# Substitutions in a nanobody modelled against a KTSC domain protein

The target was a KTSC domain protein from Bacillota.

Target sequence: MSWIIASSTTVARFRYHLETQILEIEFKSGTVYRYFDVPSIVYKNFVNQVDSGGSAGQYFNAHIRGCFRYARV

Starting nanobody, numbered sequentially: QVQLVESGGGSVQPGESLRLSCQASGRIFSKDSIAWYRQAPGKQRELVARIFRSGLLEYGDSAWGRFTISRDNTRNTVYLQMTSLNVEDTAVYYCNGRPDNNVFYESEDSYWGRGTQVTVSS

This is the structural model for those sequences.
Amino acid sequence: MSWIIASSTTVARFRYHLETQILEIEFKSGTVYRYFDVPSIVYKNFVNQVDSGGSAGQYFNAHIRGCFRYARV
Amino acid sequence: QVQLVESGGGSVQPGESLRLSCQASGRIFSKDSIAWYRQAPGKQRELVARIFRSGLLEYGDSAWGRFTISRDNTRNTVYLQMTSLNVEDTAVYYCNGRPDNNVFYESEDSYWGRGTQVTVSS
Repeated sequence: MSWIIASSTTVARFRYHLETQILEIEFKSGTVYRYFDVPSIVYKNFVNQVDSGGSAGQYFNAHIRGCFRYARV
Repeated sequence: QVQLVESGGGSVQPGESLRLSCQASGRIFSKDSIAWYRQAPGKQRELVARIFRSGLLEYGDSAWGRFTISRDNTRNTVYLQMTSLNVEDTAVYYCNGRPDNNVFYESEDSYWGRGTQVTVSS
């Protein structure tokens, strides 16, 4: 299990549980959310967005927020 | 066919530090994703840390807060700085390189070093 450290104004770090398809996101506020049933391709594109210099927050708002069931950790 | 050369392993006492180095023989890998894995006796190989081409960092739970991965492109070298070592860190540490940054590594152009032993004992 591993965390990716994001350099963004909204997302601090995130990790993905391939076997359970859970994406965990820690925001700069310190709040952690689990997003359920997240396809691995969504996670892959999230990492690629961040690694190519794109905004983690923009990707979250466009492709994750409101798209999956979630729970606060 | 590419071989990574790890160095800096050795025997230390609990609480001490080591710095591991990883360099490809005859290859410039500044645009590759480079990771450190470790394998302790009787355990599965686990990710310790990864540095992506862009400098994006990933840390496994065992490394969190104690280990730092870094890249020096002028020396074509990736480092793992390990601090606050304990006996559970005893393992062979392997460097792994991938020519792309795809988090899905199913199509494997990845390459591995022979590993360097780290032993932590009193």

All structures and binding outcomes described here were computed, not measured.

## 1. Positions 54, 59 and 104

The first variant combined p.Ser54Glu and p.Tyr59Trp in CDR2 with p.Phe104Leu in CDR3. In the starting design, the initial reference, Ser54 hydrogen-bonded to target Asp51, Tyr59 paired backbones with target Trp3 and contacted Ile5, and Phe104 lay against target Ser40 and Lys44.

The changes were predicted to hurt binding severely, and no reliable complex emerged. Glutamate may have repelled Asp51, although no substitution was isolated.

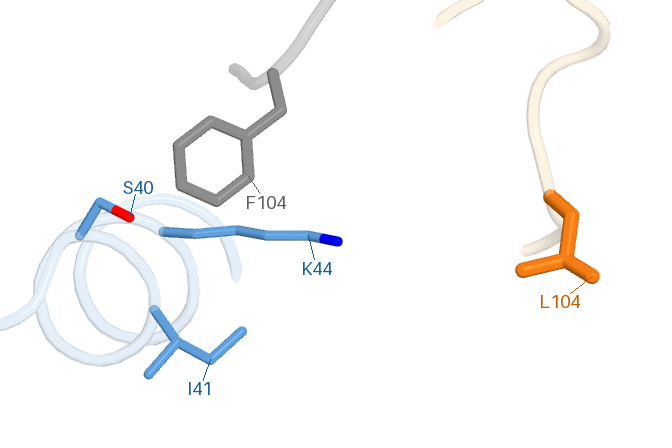
The p.Phe104Leu site, overlaid on the earlier pose, with the old side chain gray, the new one orange, and target Ser40, Ile41 and Lys44 blue. Dashes in these pictures mark polar contacts in a single prediction; a bond that most other predictions lack is treated as absent in the text.

## 2. Positions 52, 59 and 104

Here p.Phe104Leu accompanied p.Phe52Leu and p.Tyr59Asp. Phe52, in CDR2, had rested on target Val47 and Asp51.

The modelled interaction suffered greatly, leaving the nanobody's placement uncertain. Removing three aromatic rings and putting a charge beside target Ile5 plausibly weakened hydrophobic packing.

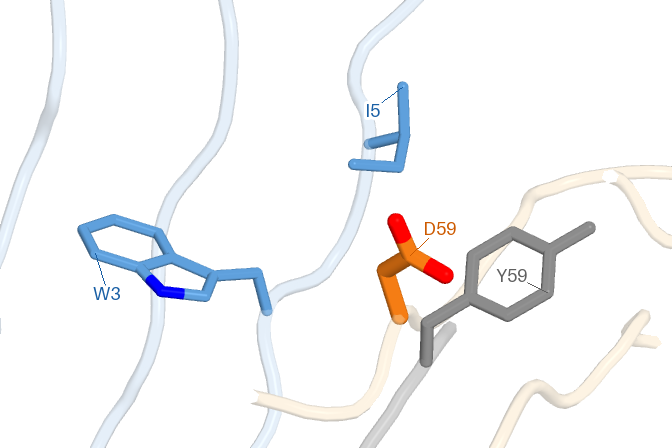
The p.Tyr59Asp substitution beside target Trp3 and Ile5.

## 3. Positions 57, 58 and 104

This variant carried p.Leu57Arg, p.Glu58Lys and p.Phe104Leu. Leu57 paired backbones with target Ile5, while Glu58 hydrogen-bonded to target Ser2 and contacted Ile4.

Against the target, these made for a far worse predicted binder, without a dependable orientation. The positive charges may have disturbed strand pairing, but p.Phe104Leu, common to all three variants so far, was also suspect.

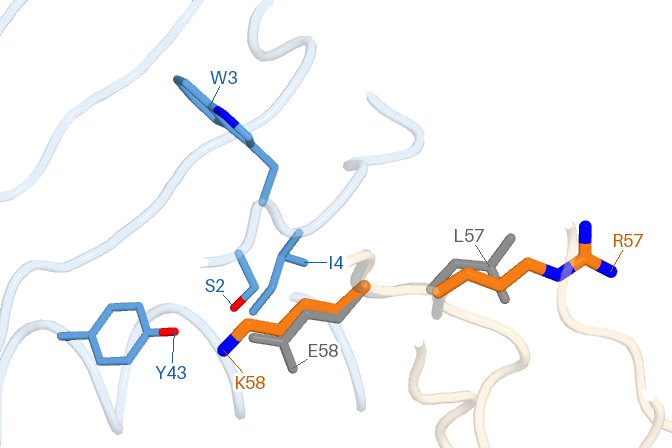
The p.Leu57Arg and p.Glu58Lys substitutions, overlaid on the earlier pose, near target Ser2, Trp3, Ile4 and Tyr43.

## 4. Position 56

The substitution p.Leu56His replaced a CDR2 leucine nestled against target Ile4, Val50 and Asp51.

The model suggested that it strongly hindered recognition, and no binding mode was resolved. A flat, polar imidazole probably fitted poorly into this largely hydrophobic site between strand and helix.

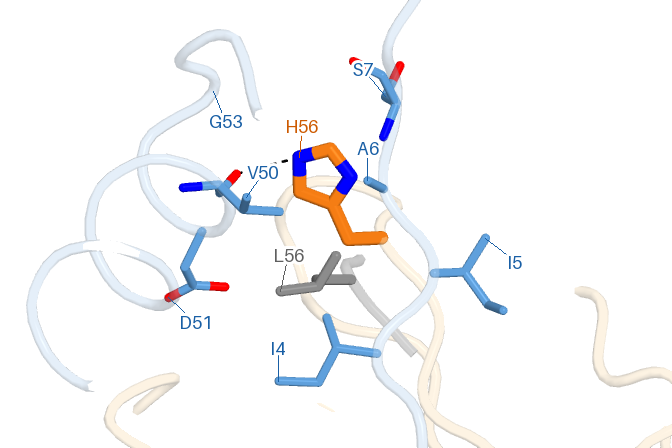
The p.Leu56His substitution near target Ile4, Val50 and Asp51.

## 5. Position 52

With p.Phe52Tyr, a hydroxyl was added to the ring lying on target Val47 and Asp51.

The change was roughly neutral for predicted binding and was not retained. Tyrosine kept the same partners, suggesting that the ring mattered more than its tip. The backbone of nanobody Ser54 gained a hydrogen bond to Asp51, while Asn101 lost its own.

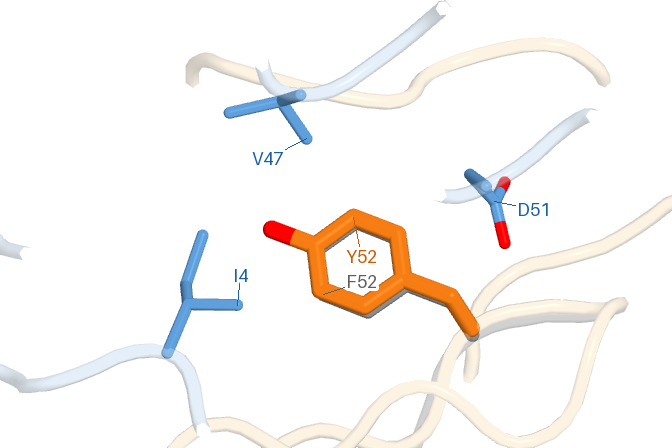
The p.Phe52Tyr substitution beside target Ile4, Val47 and Asp51.

## 6. Positions 56 and 101

The next variant paired p.Leu56Phe, at the site beside target Ile4 and Val50, with p.Asn101Tyr, which replaced a CDR3 residue hydrogen-bonded to target Asp51.

The computed interaction suffered badly, and the complex was poorly defined. Phenylalanine may have been too bulky despite being hydrophobic, though the tyrosine could also have contributed.

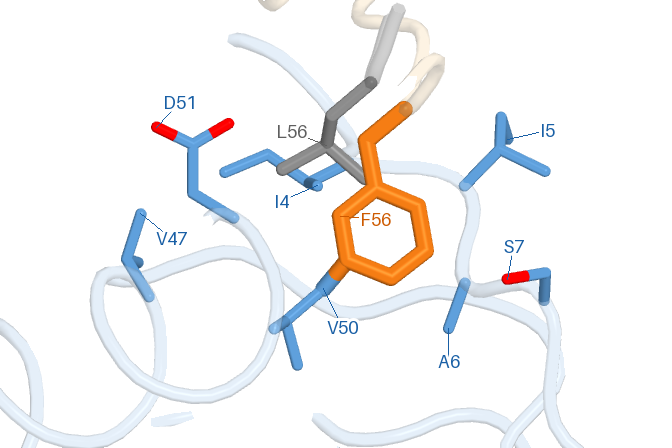
The p.Leu56Phe substitution near target Ile4, Val47, Val50 and Asp51.

## 7. Position 59

The substitution p.Tyr59Met altered the residue that paired with the backbone of target Trp3 and contacted Ile5.

It made for a better predicted binder and became the reference. Methionine preserved both interactions, and nanobody Phe52 now also reached target Ile4. A flexible, nonpolar side chain perhaps let CDR2 settle more closely onto the strand.

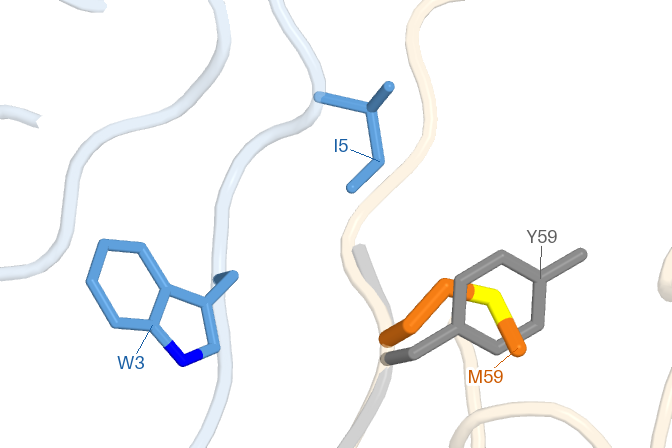
The p.Tyr59Met substitution beside target Trp3 and Ile5.

## 8. Position 103

In the new reference, CDR3 Val103 sat against target Lys44 and Val47; p.Val103Glu replaced it with an acid.

The model suggested that this hindered recognition. Glutamate made no persistent target contact, so in this setting it apparently surrendered valine's packing without gaining a salt bridge to Lys44.

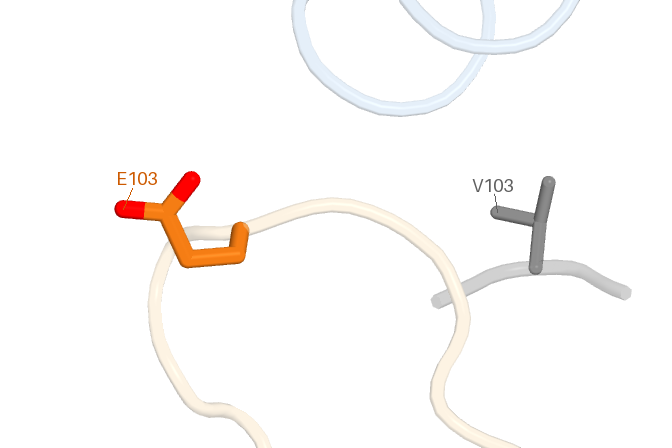
The p.Val103Glu substitution, with the earlier nanobody overlaid on the new pose and no target residue close enough to draw.

## 9. Positions 59 and 101

This variant combined p.Met59Pro with p.Asn101Ile. Met59 paired with target Trp3, whereas Asn101 had no stable contact in this reference.

The changes were predicted to hurt binding heavily, and no credible arrangement was found. Proline lacks a backbone amide hydrogen and probably disrupted strand pairing, although it was not tested alone.

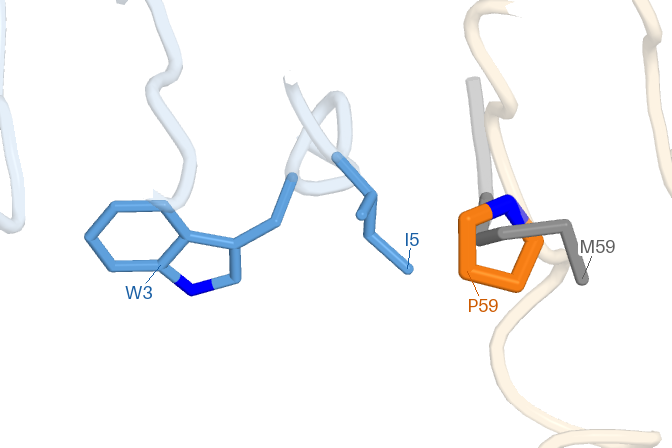
The p.Met59Pro substitution beside target Trp3 and Ile5.

## 10. Positions 54, 101 and 104

The substitutions were p.Ser54Thr, p.Asn101Val and p.Phe104Gly. Ser54 bonded to target Asp51, Asn101 lacked a lasting partner, and Phe104 now lay on target Tyr16, Ser40 and Tyr43.

The predicted interaction suffered. Threonine reproduced serine's hydrogen bonds and valine stayed unengaged, but glycine only grazed Tyr43. Losing the phenyl ring was therefore the likeliest cause.

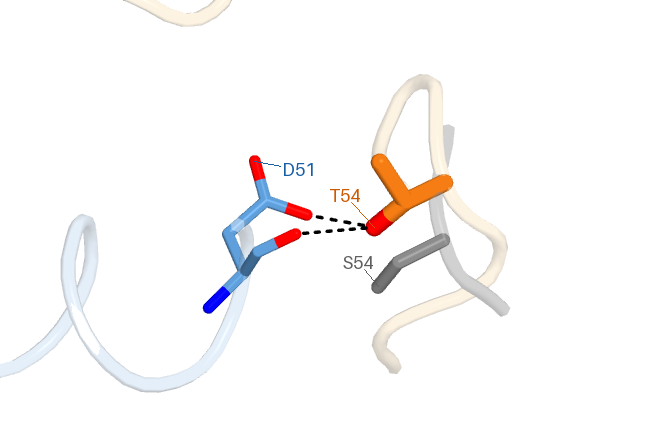
The p.Ser54Thr substitution beside target Asp51.

## 11. Positions 54 and 58

Next, p.Ser54His and p.Glu58Gln replaced the CDR2 residues hydrogen-bonded to target Asp51 and Ser2, respectively.

Together they made for a far better predicted binder, which became the reference. Gln58 kept glutamate's contacts without its charge. His54 lost serine's side-chain bonds, but the backbone of His54, Gly55 and Leu56 now hydrogen-bonded to Asp51. Nanobody Val103 gained contact with target Tyr43, while framework Trp64 left target Trp3. Cradling the carboxylate with backbone amides may explain the gain, but neither substitution could be credited alone.

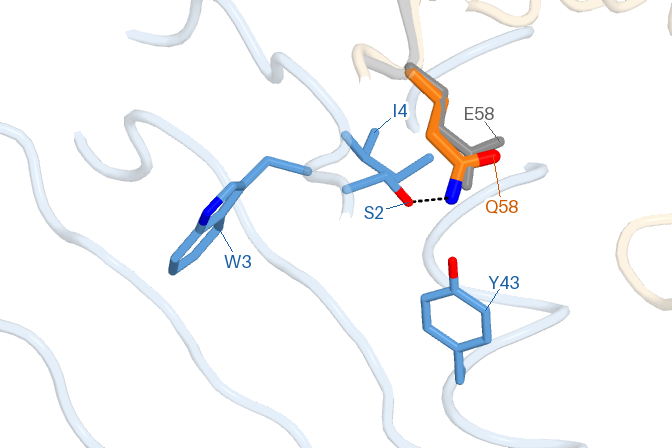
The p.Glu58Gln substitution near target Ser2, Trp3, Ile4 and Tyr43.

## 12. Positions 32, 102 and 103

This variant joined p.Asp32Tyr in CDR1 to p.Asn102Glu and p.Val103Glu. Neither Asp32 nor Asn102 consistently touched the target; Val103 contacted target Tyr43, Lys44 and Val47.

The model suggested enhanced recognition, and all three were carried into the reference. Tyr32 remained unengaged and Glu102 brushed Lys44, while Glu103 hydrogen-bonded to Tyr43. Nanobody Asn101 bonded to target Asn48, Tyr105 reached target Leu18 and Trp64 regained Trp3, although Phe104 left Ser40. Since p.Val103Glu alone had been unfavorable earlier, its effect apparently depended on the surrounding sequence.

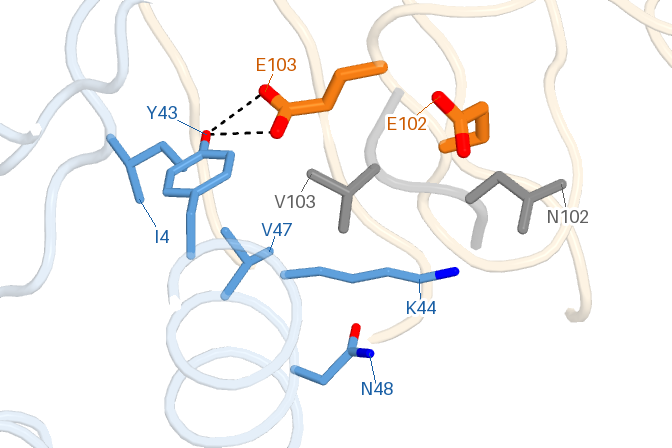
The p.Asn102Glu and p.Val103Glu substitutions near target Tyr43, Lys44, Val47 and Asn48.

## 13. Position 104

The substitution p.Phe104Met removed a ring now resting on target Tyr16, Leu18 and Tyr43.

The change was predicted to hurt binding severely. Methionine found no stable contact, nanobody Arg53 lost its backbone bond to target Asp51, and Trp64 slipped off Trp3. This patch seemed to need a broad aromatic face, consistent with the earlier leucine and glycine variants.

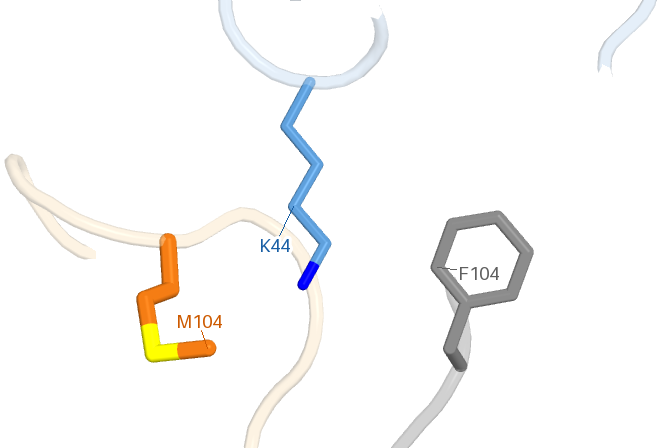
The p.Phe104Met substitution near target Lys44, with the earlier nanobody overlaid on the new pose.

## 14. Position 56

With p.Leu56Asn, an amide replaced the leucine that contacted target Ile4 and Val50 and bonded through its backbone to Asp51.

The modelled interaction suffered greatly, with no trustworthy placement. Asparagine resembles leucine in shape, so its polarity was probably responsible.

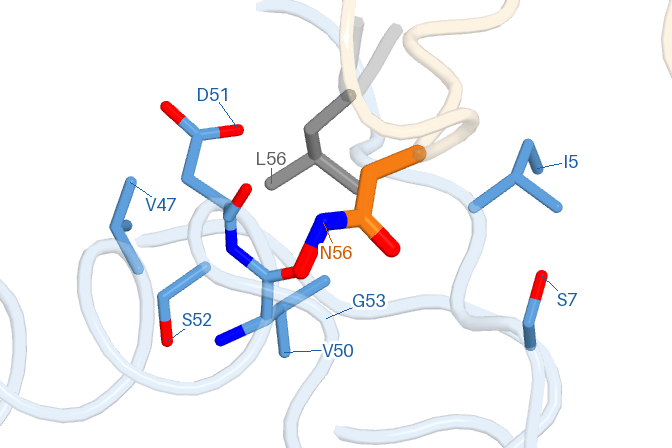
The p.Leu56Asn substitution near target Val47, Val50 and Asp51.

## 15. Positions 55 and 100

This variant combined p.Gly55Ile with p.Asp100Tyr. The backbone of Gly55 bonded to target Asp51, while Asp100, in CDR3, only skimmed target Lys44.

The pair made for a much worse predicted binder whose position was unresolved. A branched residue may have distorted the turn around Asp51, although a contribution from Tyr100 could not be excluded.

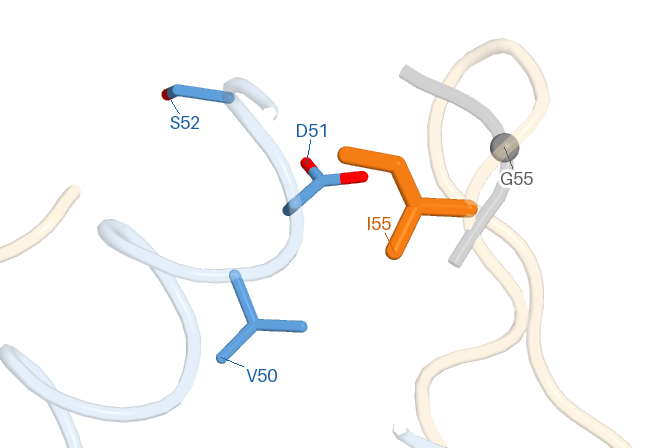
The p.Gly55Ile substitution, overlaid on the earlier pose, near target Val50, Asp51 and Ser52.

## 16. Positions 55, 56 and 100

The substitutions p.Gly55Asn and p.Leu56Met altered two residues whose backbone bonded to target Asp51, and p.Asp100Leu removed the acid near target Lys44.

The model suggested that they strongly hindered recognition. Met56 kept leucine's packing and reached target Phe14, but both backbone bonds disappeared, and Asn55 and Leu100 made only glancing contacts. Although nanobody His54 gained target Ser52, Phe52 lost Val47, and Gln58 and Met59 lost their hydrogen bonds to the strand. A reshaped turn may have pulled CDR2 out of alignment.

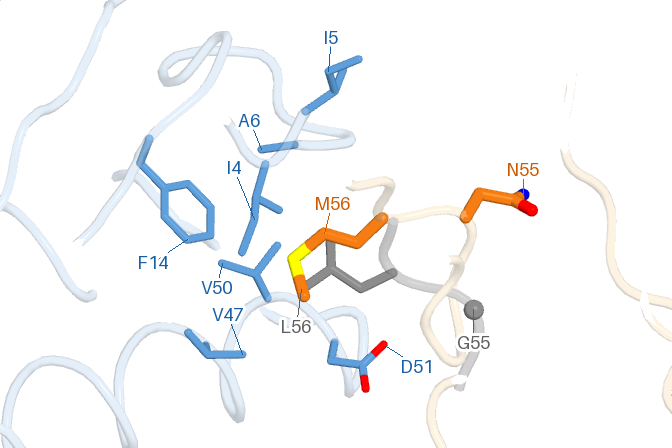
The p.Gly55Asn and p.Leu56Met substitutions near target Ile4, Phe14, Val50 and Asp51.

## The resulting design and the target's preferences

Variant 12 was the best overall, with a confidently modelled interface and far better predicted binding than the start. It carried p.Asp32Tyr, p.Ser54His, p.Glu58Gln, p.Tyr59Met, p.Asn102Glu and p.Val103Glu.

Final sequence: QVQLVESGGGSVQPGESLRLSCQASGRIFSKYSIAWYRQAPGKQRELVARIFRHGLLQMGDSAWGRFTISRDNTRNTVYLQMTSLNVEDTAVYYCNGRPDNEEFYESEDSYWGRGTQVTVSS

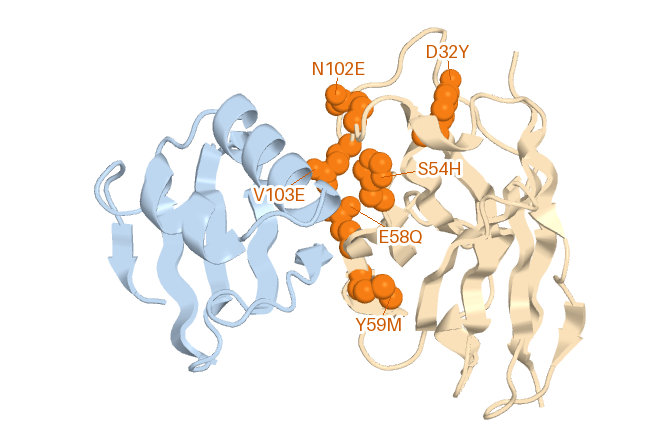
The final complex, with the target pale blue, the nanobody pale orange and the substituted side chains as orange spheres.

The predictions favored a CDR2 that paired with the target's N-terminal strand through positions 57 and 59, supported by framework Asp61 and Trp64, and cradled target Asp51 with the backbone of residues 53–56. Preferred side chains were an aromatic ring at 52, leucine at 56 and flexible, nonpolar methionine at 59, with His54 and Gln58 favored as a pair. In CDR3, the model favored phenylalanine at 104 against target Tyr16, Leu18 and Tyr43, while glutamate at 103 suited only a setting in which it reached Tyr43.

The clearest things to avoid were polar residues at 56 and loss of the ring at 104. Replacing Gly55, enlarging Leu56, introducing positive charges at 57 and 58, and placing proline, aspartate or tryptophan at 59 were also disfavored, though only ever in combination with other substitutions.